Target, phosphoenolpyruvate synthase from Kribbella (possibly a single domain): MNSEYVVRLDGIVDPGQVGVRAARLAELAREGVRVPRGFAVTAEAYGEFVRDARLAPEIALMVRRVRAGRDLVIAAAEIRSAFCEAPMPSTVVEEILEAYRELGGDGTEVAVRCSPVTSDDAVRDDVFLHLSTGAEVVAACRRCFAALYSAVALSNREAAGADQHRAVMPVTVQRMPQVGSYAIHAEGPALVGTVVPGG

Starting antibody Fv: VH: QVQLKESGPGLVAPSQSLSITCTVSGFVSTRSSANWVRQPPEKGLEWLGMISSSGSTTYNSALKSRLSITKDNSKSQVFLKMNSLQTDDTARYYCAMNHSPVDLVYWGQGTLVTVSA VL: NIMMTQSPSSLAVSAGEKVTMSCKSSQSLFNSDDNINLLAWYQQKPGQSPKLLIYWADIRDSGVPDRFTGSGSGTDFTLTINSVQTEDLAVYYCHQDYDGNTFGGGTKLEIK

Predicted complex (target, then binder):
């Protein structure tokens, strides 16, 4: 199922909506590489979350504080706290949960990862493995959204003069690899791998 | 979205106390405060007081001796009590909430309270 | 306590005209820690609850049309409506929360 908020990784995707990692996964799948089934939560889903929860003013205030000399690590933490406190919009949740049901639903183990739009990526450390309920998947997606405001990411965008309002964080959700003949991709957009014993 | 609904007595005799309940539905940030604002007929807005998420209260200094704001988080309710009502306390009473760090974004429809003998 | 004075108390204009209204505070509303002015503008249409238009003196709230512009700093603030529409009939209130909370007396806008 494809929509404004959720896109399957088995077709043509817009890298601006799904990020570089998801776009690479979709490309590999079209080329016949065995990629664990999954979907992307889009930049538009991220944007709807920020709008619905009215998070833009909090971001603006914290950025103003950093530019006035206040502690950047504290400001980043405040933004992430606001993200993690805010509920996901019901329309986004419903689409994520429907896509998760198509992967197998509750009991099906998935991995959730950030899929930034730019290759300049300070969020590589947010990977959520072995999630097996819809509630866990939604919560992990929100945590990935919040990772856009890690201290490092905030600092990098400020140093580059980037517009904080334009930053977005798409997310990938993929089934955990089964034991077998998958290749593990150590870098780039693919989660493709042999866990054990296919080594 | 946050929705606010005031519930009050409508008509109150002079010298009596007013009690109004604001029922809050939807998500409320831990940094948001509930506020009470009143508006006499054909007149402007007057801020009465607020209660923070932690329970700290602040009141309009001119009315402080007559006001009490409390809340019940388990019921998502905020309460205004005002003592010693006079006819010039006739007004529409609103509850309103900020969405930190933005000002009063959410407003109830208000409830009319008439103080008349 | 901070006093808020709005002027004019009322005005009437034709649709399409530019409108300005003033809000003055008895002391500065500038918060140097956050580098913002703690002044908001509210619109109240007949029979309705107040609605936030502008916060931090010059930031439009979500969904507020571009014709509404806030400006000013310190103690002197202005709300401008660049091309008034018939639906802009309302009373406009400024509000400070720098120290305590105070609304201005309001400016009533009528459309001819």
């Amino acid at each position: 199922m494809n929509s404004e908020y959720v896109v399957r990784l088995d077709g043509i995707v817009d890298p601006g909506q799904v990020g570089v990692r998801a776009a690479r996964l979709a490309e590999l799948a079209r080329e016949g590489v065995r990629v664990p089934r999954g979907f992307a939560v889009t930049a538009e889903a991220y944007g709807e979350f920020v709008r619905d929860a009215r998070l833009a003013p909090e971001i603006a205030l914290m950025v103003r504080r950093v530019r006035a000399g206040r502690d950047l690590v504290i400001a980043a933490a405040e933004i992430r706290s606001a993200f993690c406190e805010a509920p996901m919009p019901s329309t986004v949740v419903e689409e994520i949960l429907e896509a998760y049901r198509e992967l197998g639903g509750d009991g099906t183990e998935v991995a959730v990862r950030c899929s930034p739009v730019t290759s300049d990526d300070a969020v590589r450390d947010d990977v959520f493995l072995h999630l097996s309920t819809g509630a866990e998947v939604v919560a992990a997606c929100r945590r990935c959204f919040a990772a856009l405001y890690s201290a490092v990411a905030l600092s990098n965008r400020e140093a580059a003069g980037a517009d904080q309002h334009r930053a977005v964080m798409p997310v990938t959700v993929q089934r955990m690899p089964q034991v077998g003949s998958y290749a593990i991709h150590a870098e780039g957009p693919a989660l493709v791998g042999t866990v054990v014993p296919g080594g | 979205q946050v929705q606010l609904k005031e519930s009050g007595p409508g008509l109150v005799a002079p010298s009596q106390s007013l009690s109004i309940t604001c029922t809050v539905s939807g998500f409320v940030s831990t940094r948001s405060s509930a506020n009470w604002v009143r508006q006499p007929p054909e007149k402007g807005l007057e801020w009465l007081g607020m209660i923070s998420s932690s329970g700290s209260t602040t009141y309009n200094s001119a009315l402080k001796s007559r006001l009490s704001i409390t809340k019940d988080n388990s019921k998502s309710q905020v309460f205004l009590k005002m003592n010693s009502l006079q006819t010039d306390d006739t007004a529409r009473y609103y509850c309103a909430m900020n969405h930190s760090p933005v000002d009063l974004v959410y407003w109830g429809q208000g409830t009319l309270v008439t103080v008349s003998a | 306590n901070i006093m808020m004075t709005q002027s004019p108390s009322s005005l009437a204009v034709s649709a399409g005209e530019k409108v300005t209204m003033s809000c003055k505070s008895s002391q500065s509303l500038f918060n140097s820690d956050d580098n913002i002015n703690l002044l908001a503008w509210y619109q109240q249409k007949p029979g309705q609850s107040p609605k936030l238009l502008i916060y931090w003196a010059d930031i439009r709230d979500s969904g507020v049309p571009d014709r509404f512009t806030g400006s000013g700093s310190g103690t002197d603030f202005t709300l401008t409506i660049n091309s008034v529409q018939t639906e802009d009939l309302a009373v406009y209130y400024c509000h400070q929360d720098y120290d305590g909370n105070t609304f201005g007396g309001g400016t009533k806008l009528e459309i001819k």

The site is mostly helical. Pro57, Ala60 and Leu61 form a nonpolar patch, with acidic Glu58, Glu78 and Glu85 toward the antibody's heavy chain and basic Arg64, Arg65 and Arg70 toward its light chain. Arg54 lies within reach of both.

Binder positions carry H: (heavy) or L: (light) and are numbered sequentially along each chain; target residues have no prefix. All structures and outcomes here are computed at the interface, not measured. Each step mutates the running best, initially the starting Fv.

## Step 1

H:T30S + H:S100R + L:N35W weakens predicted binding. H:Thr30 originally hydrogen-bonds to Glu85, while the other two positions only graze the target. The variant cannot be placed reliably, so the cause is unclear.

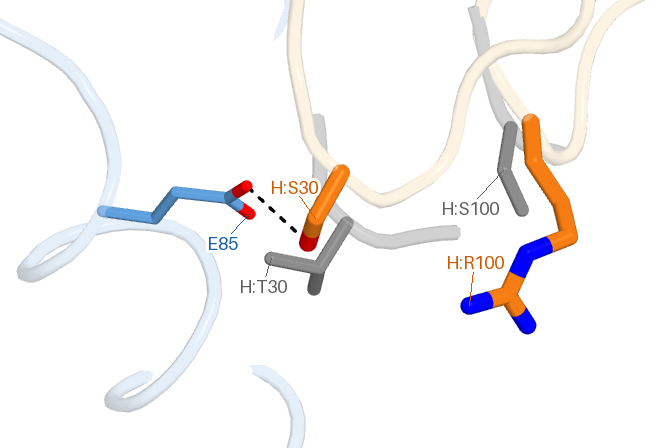
H:T30S and H:S100R near Glu85, with old side chains gray, new ones orange and target residues blue. In every panel, a dashed line is a polar contact in that particular model; the discussion ignores those that don't recur across predictions.

## Step 2

With H:F27L + H:R31L + H:P101S + L:D34F, predicted affinity falls sharply. No dependable pose emerges. The mutations remove charges that paired H:Arg31 with Glu58 and L:Asp34 with Arg65 and Arg70, plus rings resting on Pro87 (H:Phe27) and Leu61 (H:Pro101). Any of these losses could matter.

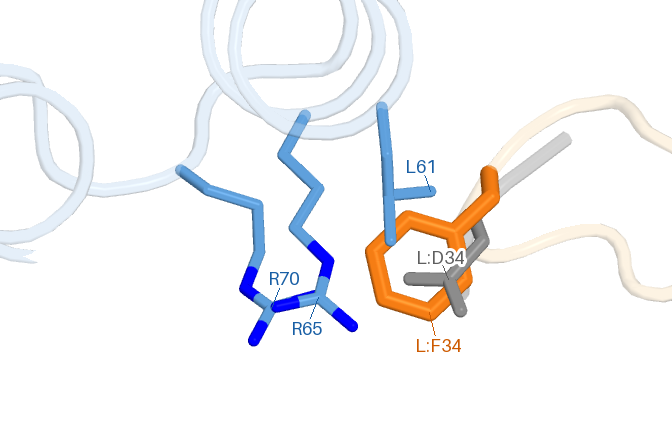
L:D34F overlaid on the earlier pose, with Leu61, Arg65 and Arg70.

## Step 3

In silico, the H:S29Y + L:N31S + L:D33Y + L:L38N variant improves in affinity. In CDR-L1, L:Tyr33 replaces a backbone hydrogen bond to Arg70 with packing against Arg65 and Arg70, plausibly because aromatic rings suit arginine's flat, charged end. H:Tyr29 only brushes the target and the other two make no lasting contact, but H:Arg31 gains bonds to Glu78 and Ser81. All four mutations carry forward.

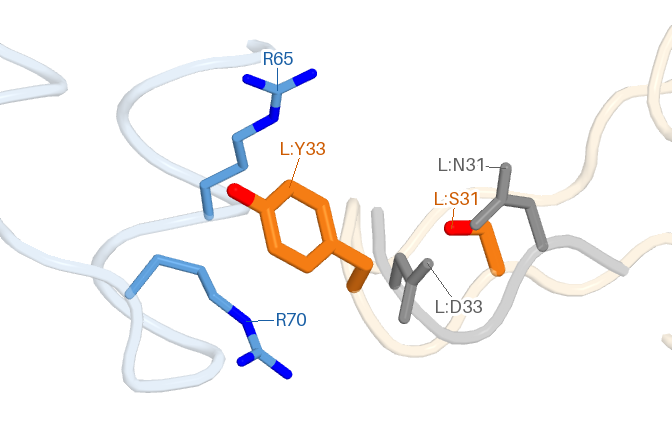
L:D33Y and L:N31S, with Arg65 and Arg70.

## Step 4

Upon H:F27Y + L:S32G + L:D34R + L:D61G, the modelled binder loses much affinity. Its placement is uncertain, but electrostatics suggests a reason: L:Arg34 puts positive charge where aspartate paired with Arg65, and L:Gly61 cannot keep the salt bridge to Arg54.

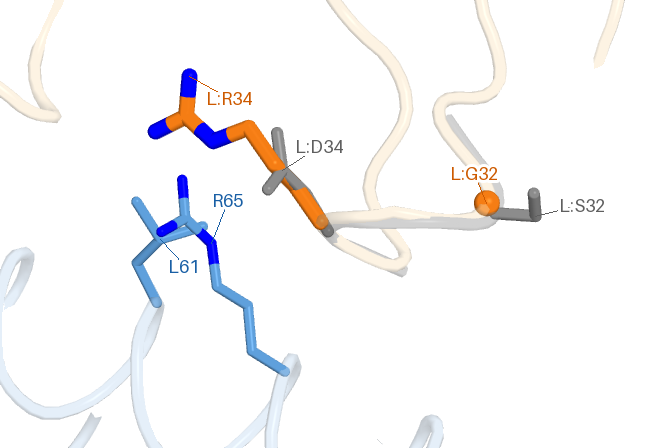
L:D34R and L:S32G overlaid on the earlier pose, with Leu61 and Arg65.

## Step 5

The predicted consequence of H:Y29S + H:P101Y + L:D34F + L:D61E is much weaker binding. The pose shifts. In CDR-H3, H:Tyr101 keeps proline's contact with Leu61 but loses Pro57 and Glu58, perhaps through excess bulk. L:Phe34 gives up the Arg65 salt bridge, whereas L:Glu61 preserves the one to Arg54.

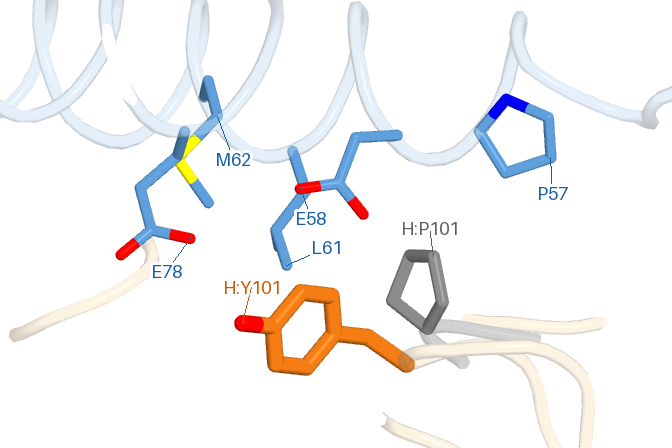
H:P101Y, with Pro57, Glu58, Leu61, Met62 and Glu78.

## Step 6

For H:P101H + L:N35Q + L:W56M, the computed verdict is strongly unfavorable. H:His101 gains a hydrogen bond to Glu58 but leaves Pro57, and L:Gln35 trades Arg64 for Ala68. In CDR-L2, L:Trp56 spanned Pro57, Ala60, Leu61 and Arg64; methionine reaches only Leu61. Poorer coverage of the nonpolar patch may outweigh the new bond.

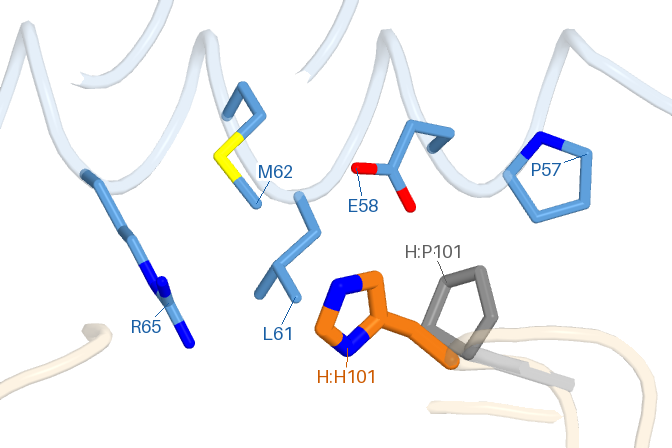
H:P101H, with Pro57, Glu58, Leu61, Met62 and Arg65.

## Step 7

H:T30K + L:Y33D + L:D34M greatly weakens predicted binding. L:Asp33 forms salt bridges with Arg65 and Arg70, but tyrosine's packing disappears, L:Met34 cannot pair with Arg65, and H:Lys30 loses the hydrogen bond to Glu85. Placing opposite charges near each other is evidently not enough.

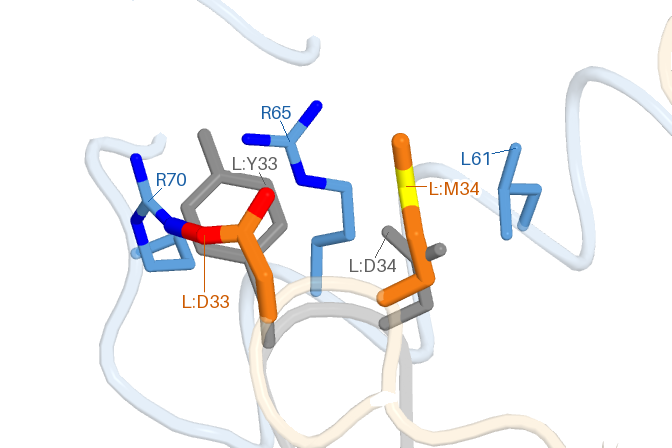
L:D34M and L:Y33D, with Leu61, Arg65 and Arg70.

## Step 8

With H:V105I + H:Y106E + L:Y33R + L:I36F, expected affinity drops steeply. L:Arg33 sits close to Arg65 and Arg70, probably replacing favorable packing with repulsion. L:Phe36 loses isoleucine's contact with Arg64. The mutated heavy-chain positions meet Arg54 much as before, but H:His99 lets go of Ala53 and Arg54.

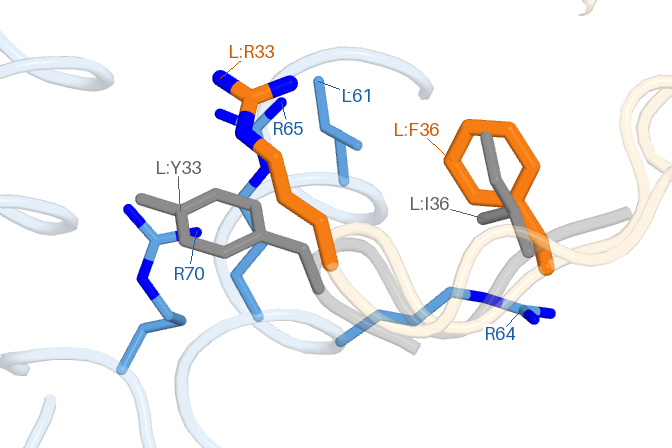
L:Y33R and L:I36F, with Leu61, Arg64, Arg65 and Arg70.

## Step 9

In silico, the H:T30H + H:R31T + L:Y33F + L:Y55W variant declines greatly in affinity. No trustworthy pose is found. One suspect is the CDR-H1 pair: H:Thr30 hydrogen-bonded to Glu85, and H:Arg31 bridged Glu58, Glu78 and Glu85, which short, neutral threonine cannot do.

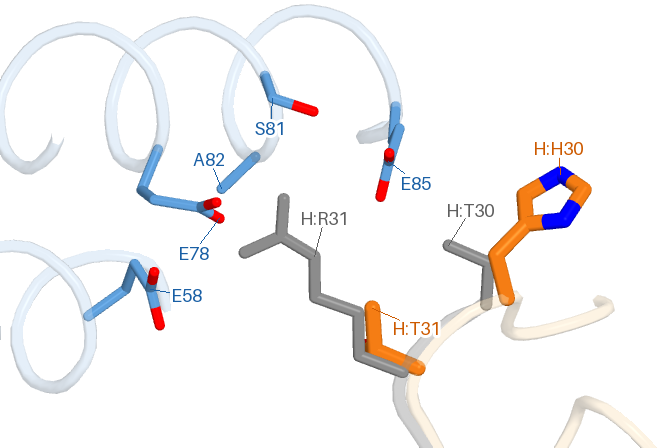
H:R31T and H:T30H overlaid on the earlier pose, with Glu58, Glu78, Ser81, Ala82 and Glu85.

## Step 10

Upon H:S54D + H:S100R + H:P101V, the modelled binder gains affinity. Where serine only grazed Glu58, H:Arg100 forms salt bridges with Glu58, Glu78 and Glu85, taking over some of H:Arg31's contacts. Compact H:Val101 keeps proline's packing, and H:Asp54 stays clear of the target. All three carry forward. H:S100R also appeared in step 1, so a group's result need not describe each member.

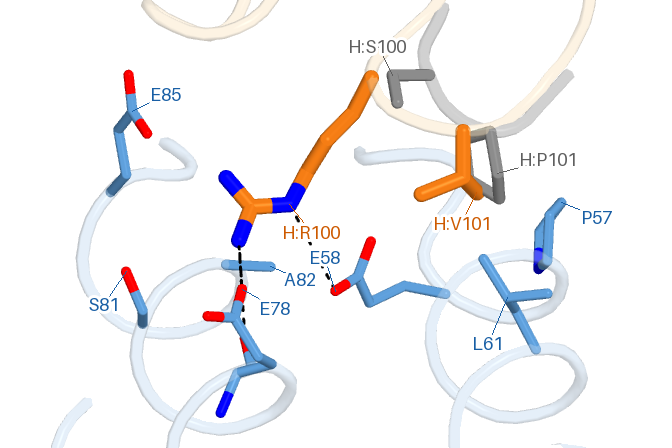
H:P101V and H:S100R, with Pro57, Glu58, Leu61, Glu78 and Glu85.

## Step 11

The predicted consequence of H:F27L + H:R100I + H:V105I + L:Y55W is far weaker binding. Uncharged H:Ile100 loses arginine's salt bridges, a likely cost that H:Arg31's renewed pairing with Glu85 does not offset. H:Leu27 keeps Pro87 but loses Glu85 and Ala86. The other two positions retain their partners.

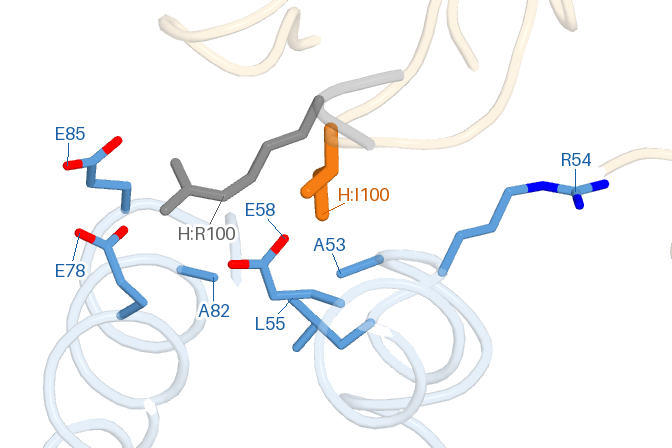
H:R100I, with Leu55, Glu58, Glu78, Ala82 and Glu85.

## Step 12

For L:D34W + L:I36L + L:W56R, the computed verdict is heavily unfavorable. All three original residues lay against Leu61. Without a reliable pose, one can only infer that losing the Arg65 salt bridge and bringing charge to the nonpolar patch are costly.

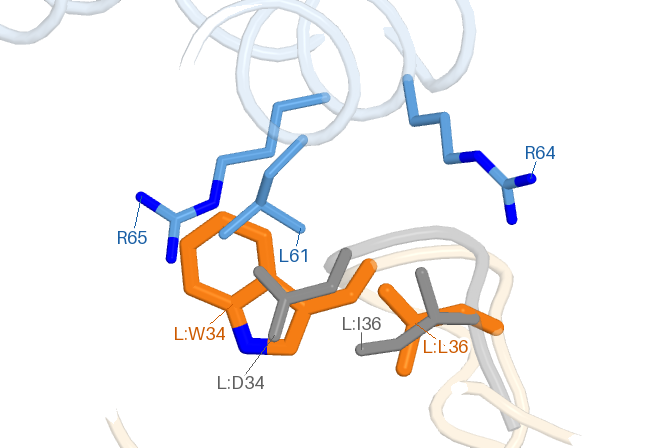
L:D34W and L:I36L overlaid on the earlier pose, with Leu61, Arg64 and Arg65.

## Step 13

H:V102G + H:Y106F + L:Y55T + L:I59F strengthens predicted binding. H:Gly102 and framework residue L:Thr55 give up their contacts with Pro57. However, L:Phe59 now covers Ala56, Pro57 and Ala60, where isoleucine only skimmed Arg64, and H:Phe106 settles against Arg54. The smaller side chains may make room for this repacking. All four carry forward.

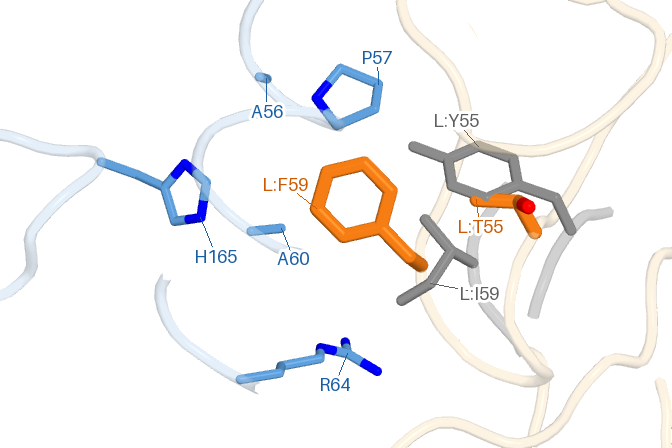
L:I59F and L:Y55T, with Ala56, Pro57, Ala60, Arg64 and His165.

## Step 14

With H:R100L + L:Y33D + L:D34Y + L:F59I, predicted affinity falls markedly. H:Leu100 touches Glu58 but makes no salt bridges, L:Asp33 finds no stable partner this time, L:Tyr34 loses the charge pairing with Arg65, and L:Ile59 leaves the nonpolar patch for Arg64. The damage is probably shared.

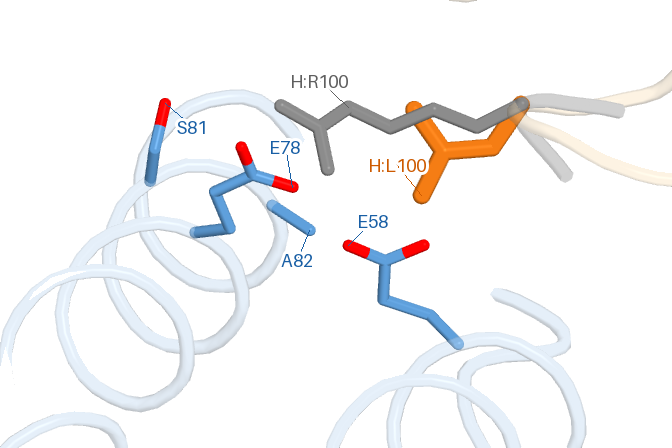
H:R100L, with Glu58, Glu78, Ser81 and Ala82.

## Step 15

In silico, the H:Y29R + H:F106Y + L:F59L variant declines sharply in affinity. H:Tyr29 had come to rest on Ala82 and Glu85, hydrogen-bonding to the Ala82 backbone; arginine hardly reaches either, despite its complementary charge. H:Tyr106 and L:Leu59 also make only glancing contacts, suggesting that close ring packing matters at these positions.

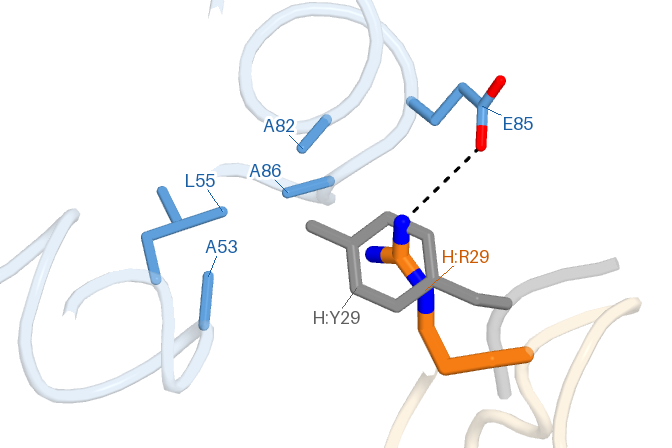
H:Y29R, with Ala53, Leu55, Ala82, Glu85 and Ala86.

## Step 16

Upon H:R100Q + L:D34A + L:D58Y, the modelled binder loses considerable affinity. Its pose is uncertain. Each mutation removes a salt-bridging charge, which may explain the result: H:Arg100 paired with Glu58 and Glu78, L:Asp34 with Arg65, and L:Asp58 with Arg64.

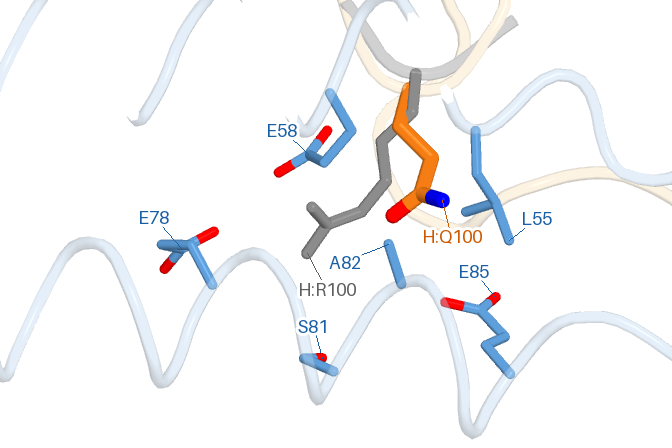
H:R100Q overlaid on the earlier pose, with Glu58, Glu78, Ala82 and Glu85.

## What the target favors

The best design combines steps 3, 10 and 13. It is predicted to bind far better than the start, with a confidently modelled interface.

Final sequence: VH: QVQLKESGPGLVAPSQSLSITCTVSGFVYTRSSANWVRQPPEKGLEWLGMISSDGSTTYNSALKSRLSITKDNSKSQVFLKMNSLQTDDTARYYCAMNHRVGDLVFWGQGTLVTVSA VL: NIMMTQSPSSLAVSAGEKVTMSCKSSQSLFSSYDNINNLAWYQQKPGQSPKLLITWADFRDSGVPDRFTGSGSGTDFTLTINSVQTEDLAVYYCHQDYDGNTFGGGTKLEIK

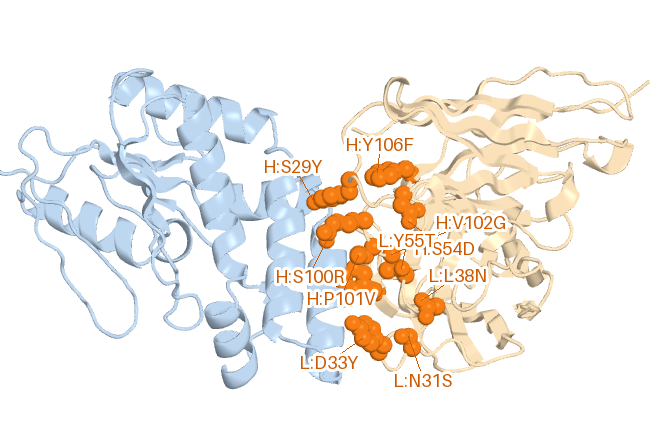
The final complex, with the target pale blue, the binder pale orange and side chains differing from the start as orange spheres.

Because mutations came in groups, individual preferences remain inferences. The predictions favor arginine at H:100, supported by H:Arg31, against the glutamates, and acidic residues at L:34, L:58 and L:61 against Arg65, Arg64 and Arg54. They favor covering the nonpolar patch with L:Trp56, L:Phe59, L:Ile36 and a compact residue such as valine at H:101. Around the edge, they favor aromatic rings at H:27, H:29, H:106 and L:33, with H:Thr30 hydrogen-bonding to Glu85 and H:His99 to the Ala53 backbone.

The predictions argue against positive charge at L:33 or L:34, bulky rings at H:101, and uncharged replacements for H:Arg100. The most repeated warning concerns L:Asp34: every variant that replaces it is predicted to bind far worse.